# Design review: a minibinder for a Mycobacteroides DUF4333 protein

The starting design was a 69-residue minibinder set against a DUF4333 domain-containing protein from Mycobacteroides.

Target sequence: MLSAARASTLTATLFLAGCSVGEVGYSSEVQVSSDKLASSVKQWLVDHDYEAKMVSCAGNLSGVAGAIQKCVMTSPDSSERGVTVTVNKVEGTAIDYDIRLDK

Starting design: QPPMSAAARAEAERAIRERRRFPRARYRAPDGDEFTVRGRYVRLPDGGELAIFYDYDNDRFYFYYFPDN

Structure prediction before any mutation:
């Protein structure tokens, strides 16, 4: 019974010479969790003189080039402004990304 | 903010030495009010994580360290 072992592990990643190998997507195991992403975005905003009372992100930032995550900055007056995070590339265990403050 | 581990400090020092890896991302929305800032998020060999931001306009690095749980 192969439980389609996903992430666990020594999933069925069997390759013959010339065949495609393990599609388990372990390059995406490097992610930024939503709360760590939000904390990082908030730090960026505060360091650029925005009054970011709270930042909340819709989910994790996947470690895949081109991945996008949306976050929302909430100001002390309860107004909200979007923040878009885009992954430029992944190098081993590092993710390079852009942070853009939306209109 | 917890004190950075030796691995985190080493990574921060590397970022400072290699600041050219953080080129200014020039971005201007059509109305001219938006910026793009380059960042790097690193999973450290000790299990912790380091978020690195480089503010090109002020030539300043910011580090946010998450220790291993």
């Amino acid at each position: 019974m192969l439980s389609a072992a996903r992430a666990s592990t020594l999933t069925a990643t069997l390759f013959l010479a010339g065949c495609s190998v393990g599609e388990v997507g372990y390059s995406s195991e490097v992610q930024v969790s939503s709360d760590k992403l939000a904390s990082s975005v908030k730090q960026w905003l505060v360091d650029h003189d925005y009054e970011a009372k709270m930042v909340s992100c819709a989910g994790n930032l996947s470690g895949v080039a081109g991945a996008i995550q949306k976050c929302v900055m909430t100001s002390p007056d309860s107004s909200e402004r979007g923040v878009t995070v885009t992954v430029n590339k992944v190098e081993g265990t590092a993710i390079d990304y852009d942070i853009r403050l939306d209109k | 903010q917890p004190p950075m581990s030796a691995a985190a400090r080493a990574e921060a020092e590397r970022a400072i030495r290699e600041r050219r890896r953080f080129p200014r991302a020039r971005y201007r929305a059509p109305d001219g009010d938006e910026f793009t800032v380059r960042g790097r998020y690193v999973r450290l060999p000790d299990g912790g994580e380091l978020a690195i931001f480089y503010d090109y306009d002020n030539d300043r690095f910011y580090f946010y360290y998450f220790p291993d749980n």

The binder's first strand paired with the target strand running from Thr93 to Ile99, with binder Arg38 and Arg40 forming salt bridges to target Asp98, Glu91 and Asp96. Its second and third strands lay against the target helix spanning Lys36 to His48. Every structure and binding outcome here was computed, not measured. All mutations were in the binder.

## Candidate 1

Asn58Glu with Phe66Tyr gave a better predicted binder than the start and became the working design. On the third strand, Tyr66 kept the ring's packing against target Lys36 and Ser39 and added hydrogen bonds to Ser39 and the Ser40 backbone. Loop residue Glu58 only grazed target His48, making the new hydroxyl the likelier contributor.

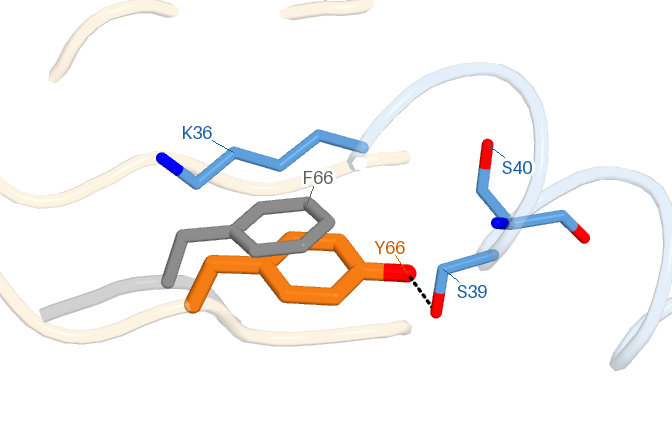
Phe66Tyr beside target Lys36, Ser39 and Ser40, with the old side chain gray, the new one orange and target residues blue. In every panel, a dashed line is a polar contact in that particular model; some don't hold up in repeat predictions, and the text doesn't count them.

## Candidate 2

Versus the working design, the Phe53Ile, Tyr64Arg variant was predicted to bind more weakly. On the second strand, Ile53 no longer reached target Tyr97 and Ile99. Arg64 gave up the tyrosine's packing on the target helix and its hydrogen bond to Asp47. Binder Tyr66 also lost its hydrogen bonds, suggesting that these rings supported one another.

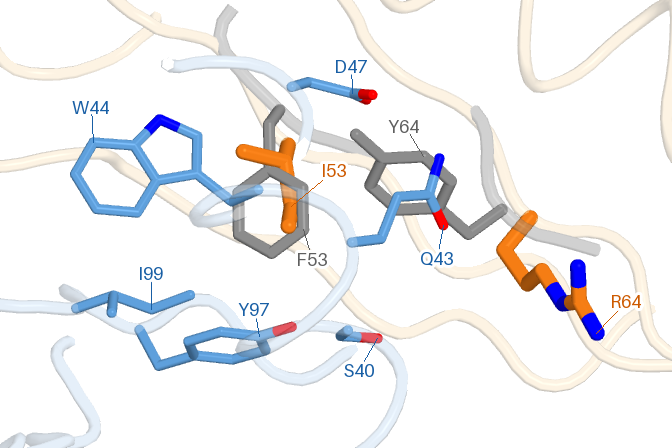
Phe53Ile and Tyr64Arg with target Ser40, Gln43, Trp44, Asp47, Tyr97 and Ile99.

## Candidate 3

Ile16Arg and Arg21Glu left predicted affinity about the same and were not kept. Helix position 16 had no stable target contact either way. Glu21 lost a salt bridge to target Glu91, as did binder Arg40, but removing a like charge near target Lys89 may have compensated.

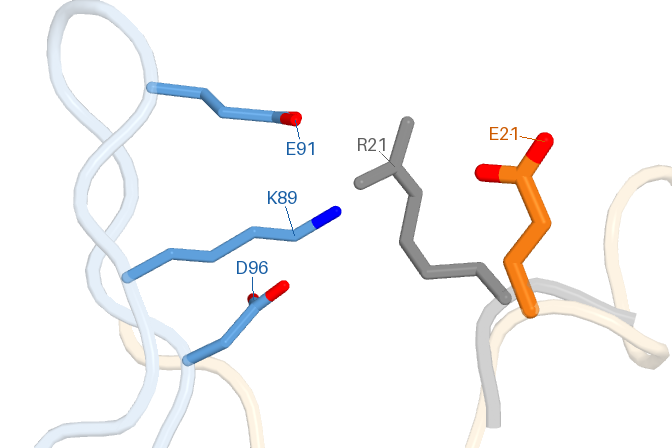
Arg21Glu near target Lys89, Glu91 and Asp96.

## Candidate 4

Between the working design and the Phe53Leu, Glu58Arg variant, the working design was by far the better predicted binder. Leu53 still touched target Trp44, Tyr97 and Ile99 but lost Ser40, while Arg58 merely brushed His48. Leucine may have filled the space less well, though such small contact changes hardly explained the drop.

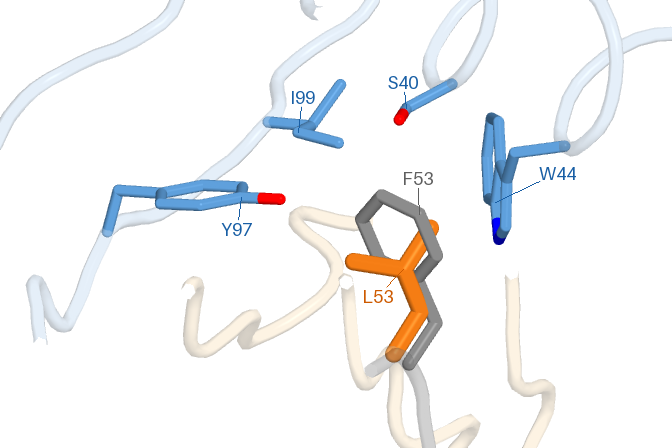
Phe53Leu among target Ser40, Trp44, Tyr97 and Ile99.

## Candidate 5

The Tyr41Thr, Glu58Asn, Tyr66Phe variant was predicted to bind about as well as the working design, which stayed. On the first strand, Thr41 traded much of the ring's packing for a hydrogen bond to target Tyr97. The other mutations undid candidate 1, so threonine may have offset the loss of Tyr66's hydrogen bonds.

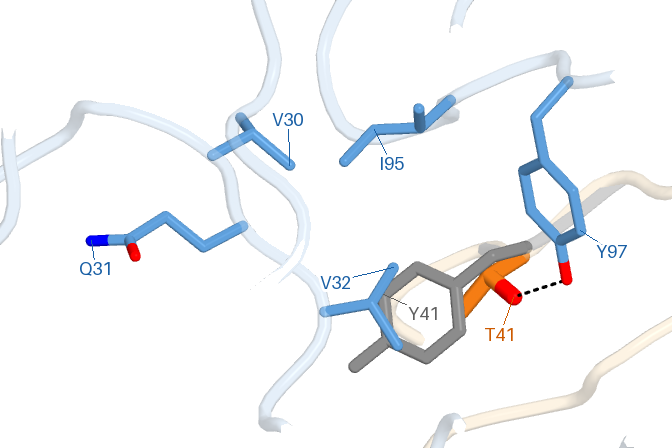
Tyr41Thr with target Val30, Gln31, Val32, Ile95 and Tyr97.

## Candidate 6

With Gly39Trp, Tyr41Asn and Tyr64Met, predicted affinity fell sharply, and the complex could not be modelled reliably. Gly39 had paired with the backbone of target Tyr97, where tryptophan may not have fitted. Rings that had packed on the target were also removed at 41 and 64, so the cause remained open.

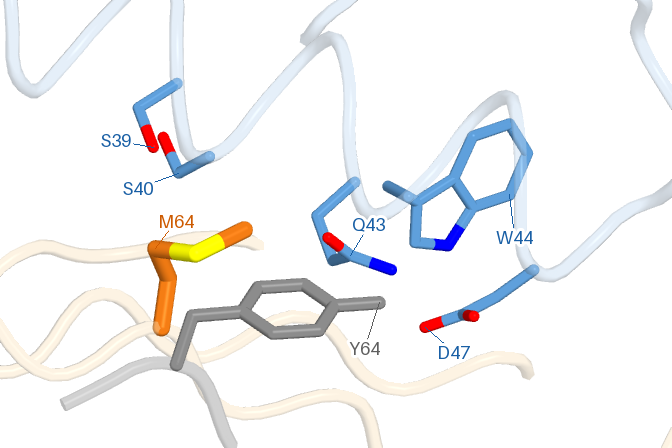
Tyr64Met, laid onto the earlier design's pose, beside target Ser39, Ser40, Gln43, Trp44 and Asp47.

## Candidate 7

Against the Thr36Tyr, Glu49Gln variant, the working design remained the better predicted binder. Loop position 36 made only glancing contact with either side chain. On the second strand, Gln49 still lay against target Lys36, but the neutral amide could not keep the salt bridge, a plausible cost.

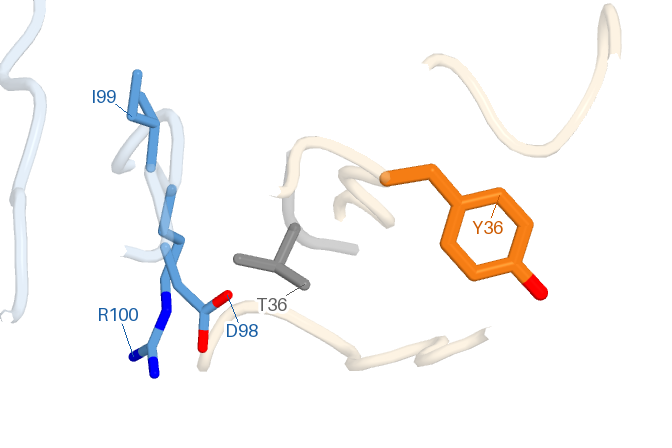
Thr36Tyr near target Asp98, Ile99 and Arg100.

## Candidate 8

The Arg38Ser, Arg40Asn, Phe53Tyr variant was predicted to be a much weaker binder. Hydrogen bonds replaced the arginines' salt bridges, probably a poor trade along an acidic strand. Tyr53 kept its packing and gained hydrogen bonds to target Ser40 and Tyr97, though burying a hydroxyl could also have been costly.

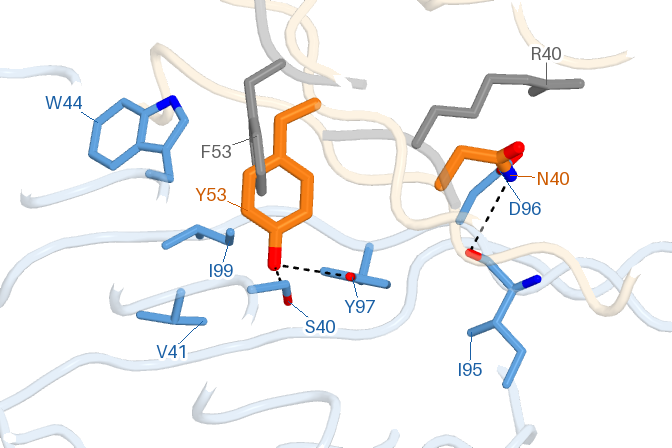
Phe53Tyr and Arg40Asn with target Ser40, Val41, Trp44, Ile95, Asp96, Tyr97 and Ile99.

## Candidate 9

Asp31Gln and Phe35Tyr, both in a loop, roughly maintained predicted affinity and were not carried forward. Gln31 lost a faint contact with target Lys103. Tyr35 packed against target Tyr50 and formed a backbone hydrogen bond with Leu101, with no evident net benefit.

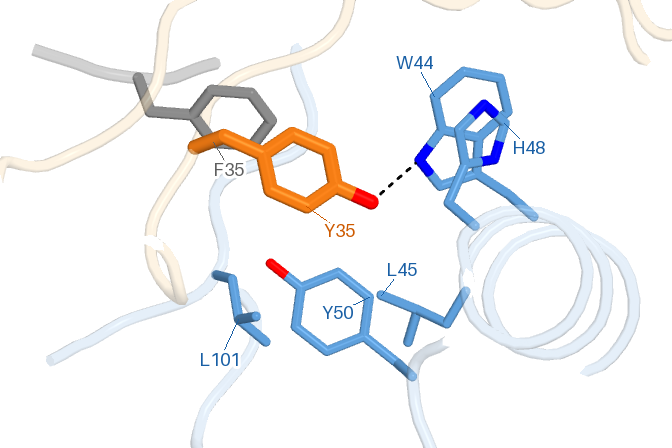
Phe35Tyr near target Trp44, Leu45, His48, Tyr50 and Leu101.

## Candidate 10

Compared with the Arg21Asn, Val37Met, Tyr66Asp variant, the working design was predicted to bind far better. Met37 preserved valine's contacts, while Asn21 lost the salt bridge to target Glu91. Asp66 gained one to target Lys36 but abandoned Ser39 and Ser40, and binder Tyr64 also came off Ser40. Charge appeared a poor substitute for the ring.

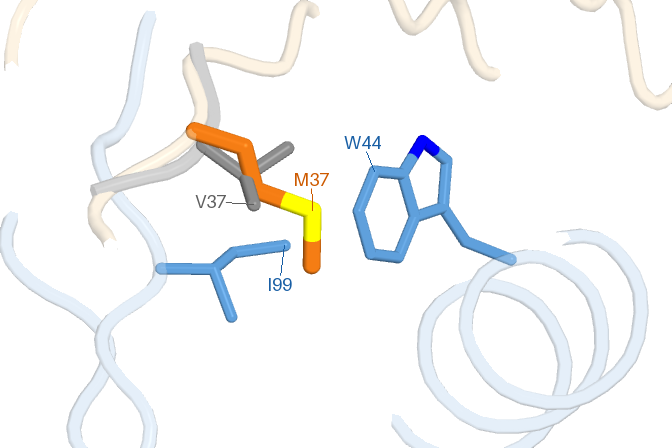
Val37Met beside target Trp44 and Ile99.

## Candidate 11

The Val37Phe, Arg38Trp, Arg40Tyr variant was expected to bind much more weakly, and no trustworthy pose emerged. The mutations crowded the pairing strand with aromatics and removed the charges facing target Glu91, Asp96 and Asp98. Either effect could have been responsible.

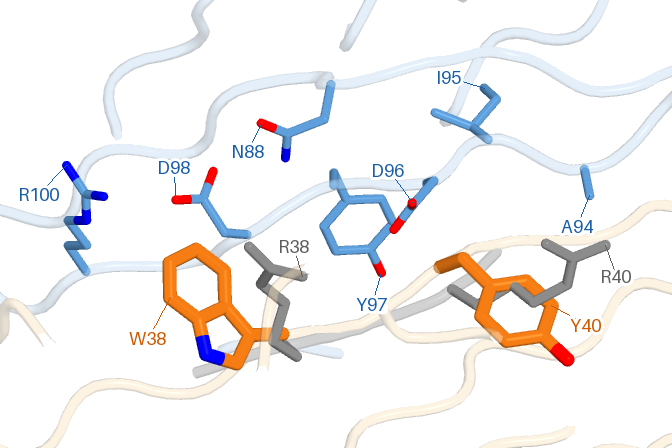
Arg40Tyr and Arg38Trp with target Asn88, Ala94, Ile95, Asp96, Tyr97, Asp98 and Arg100.

## Candidate 12

Thr36Lys, Val37Tyr and Glu49Gln greatly worsened predicted affinity. Lys36 of the binder gained a salt bridge to target Asp98, and Tyr37 retained valine's contacts with Trp44 and Ile99. Gln49 again lost its salt bridge, but the contacts did not explain so large a decline.

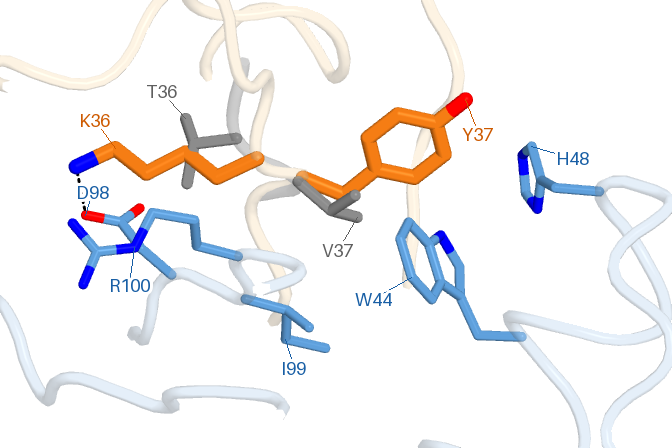
Val37Tyr and Thr36Lys with target Trp44, His48, Asp98, Ile99 and Arg100.

## Candidate 13

The Glu34Asp, Tyr41Thr, Arg43Leu variant was the better predicted binder and became the working design. Thr41 again hydrogen-bonded to target Tyr97. Leu43 kept the backbone pairing with target Thr93 and covered Val30, which the departing tyrosine had touched. Binder Phe53 also reached target Val41, while loop residue Asp34 made no lasting contact. The small polar and hydrophobic side chains seemed complementary, though neither was tested alone.

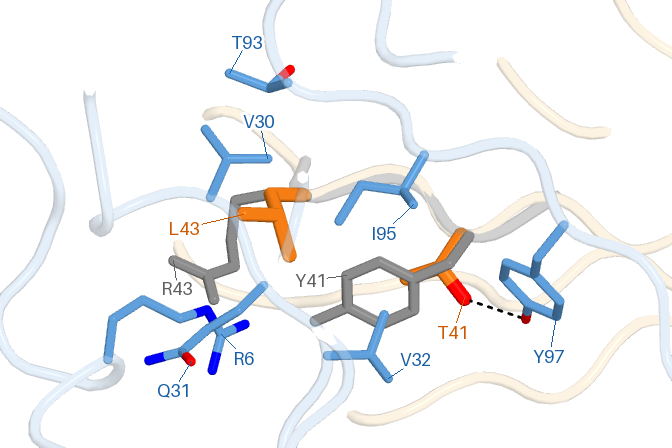
Tyr41Thr and Arg43Leu with target Arg6, Val30, Gln31, Val32, Thr93, Ile95 and Tyr97.

## Candidate 14

The Val37Phe, Tyr62Glu variant was predicted to bind about as well as the new working design and was set aside. Phe37 matched valine's contacts with target Trp44 and Ile99, so a ring could fit there. On the third strand, Glu62 kept a hydrogen bond to target His48 but lost Trp44 and sat near the like-charged Asp47.

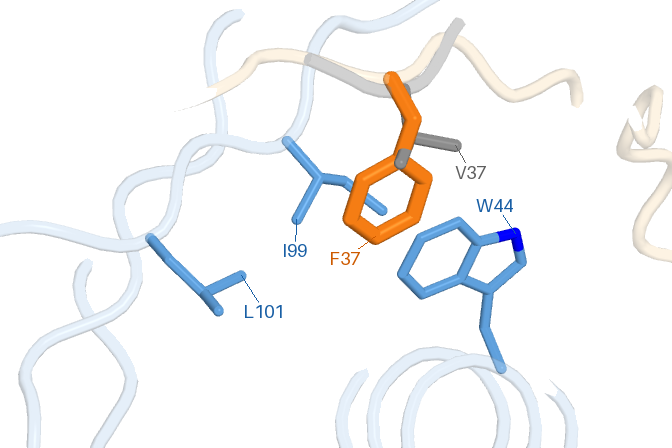
Val37Phe against target Trp44, Ile99 and Leu101.

## Candidate 15

Arg40Lys and Tyr64Asn lowered predicted affinity. Despite its positive charge, the shorter Lys40 formed neither salt bridge to target Glu91 and Asp96. Asn64 hydrogen-bonded to target Ser40 but lost Trp44 and Asp47. Both replacements probably lacked the necessary reach.

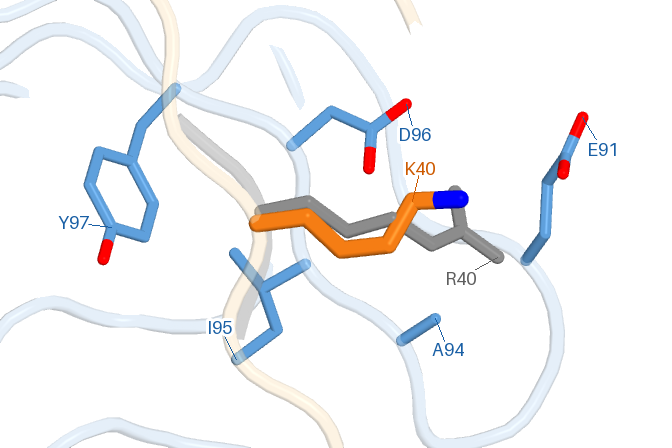
Arg40Lys with target Glu91, Ala94, Ile95, Asp96 and Tyr97.

## Candidate 16

Of the working design and the Glu49Lys, Glu58Thr variant, the former was the better predicted binder. Lys49 barely reached target Lys36, where glutamate had packed, consistent with repulsion. Thr58 lost a marginal contact with target His48, and binder Leu43 slipped off target Val30.

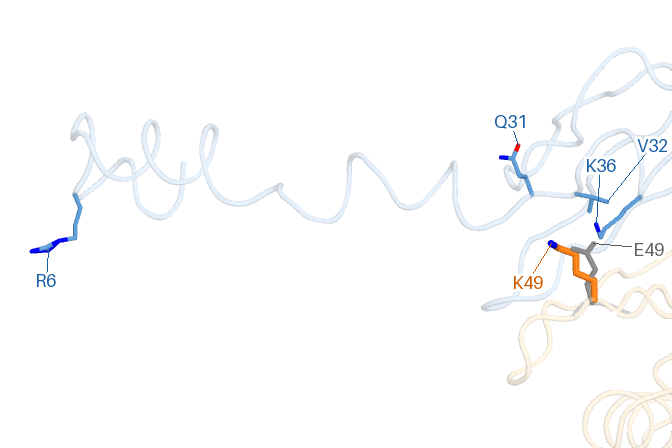
Glu49Lys near target Arg6, Gln31, Val32 and Lys36.

## Candidate 17

The Ala25Pro, Pro30Arg, Asp33Arg variant was predicted to be about equally good and was not adopted. Loop positions 25 and 30 had no stable target contact before or after. Arg33 lost aspartate's salt bridge to target Arg81, suggesting that this pair mattered little.

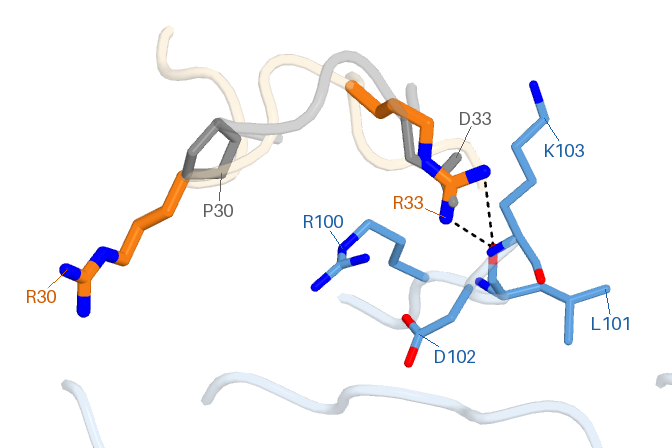
Asp33Arg and Pro30Arg near target Arg100, Leu101, Asp102 and Lys103, with the old binder laid onto the new pose.

## The final design and what the target favored

Candidate 13 was the best overall, with a confidently modelled interface and far better predicted binding than the start. It carried Glu34Asp, Tyr41Thr, Arg43Leu, Asn58Glu and Phe66Tyr.

Final design: QPPMSAAARAEAERAIRERRRFPRARYRAPDGDDFTVRGRTVLLPDGGELAIFYDYDEDRFYFYYYPDN

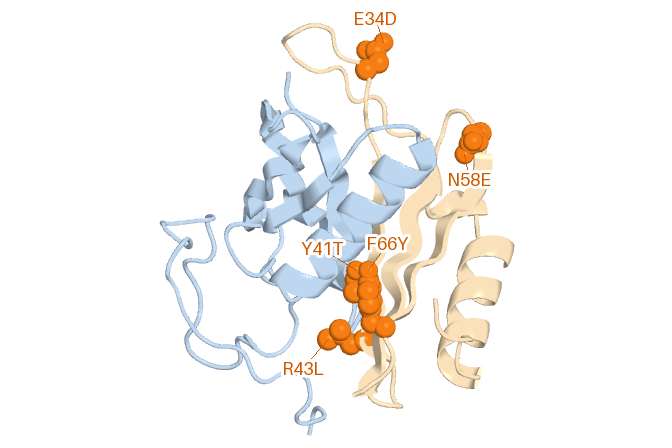
The final complex, with the target pale blue, the binder pale orange and side chains that differ from the start as orange spheres.

Mutations always came in groups, so preferences at single positions were inferences. Along the target's edge strand, the predictions favored backbone pairing through binder positions 37 to 43, with glycine retained at 39 and arginines at 38 and 40 facing the acidic residues. Threonine at 41 suited target Tyr97, alongside leucine at 43 covering Val30. Position 37 accepted valine or phenylalanine against target Trp44.

Against the target helix, the predictions favored aromatic side chains: Phe53 between helix and strand, Tyr64 reaching target Trp44 and Asp47, and Tyr66 hydrogen-bonding to Ser39 and Ser40. Glutamate was preferred at 49, beside target Lys36. Binder position 62 and several loop positions were more forgiving.

The changes to avoid, according to the predictions, were replacing Arg38 or Arg40, even with lysine at 40, giving up the rings at 53, 64 or 66, removing the acid at 49, and loading the pairing strand with several bulky residues.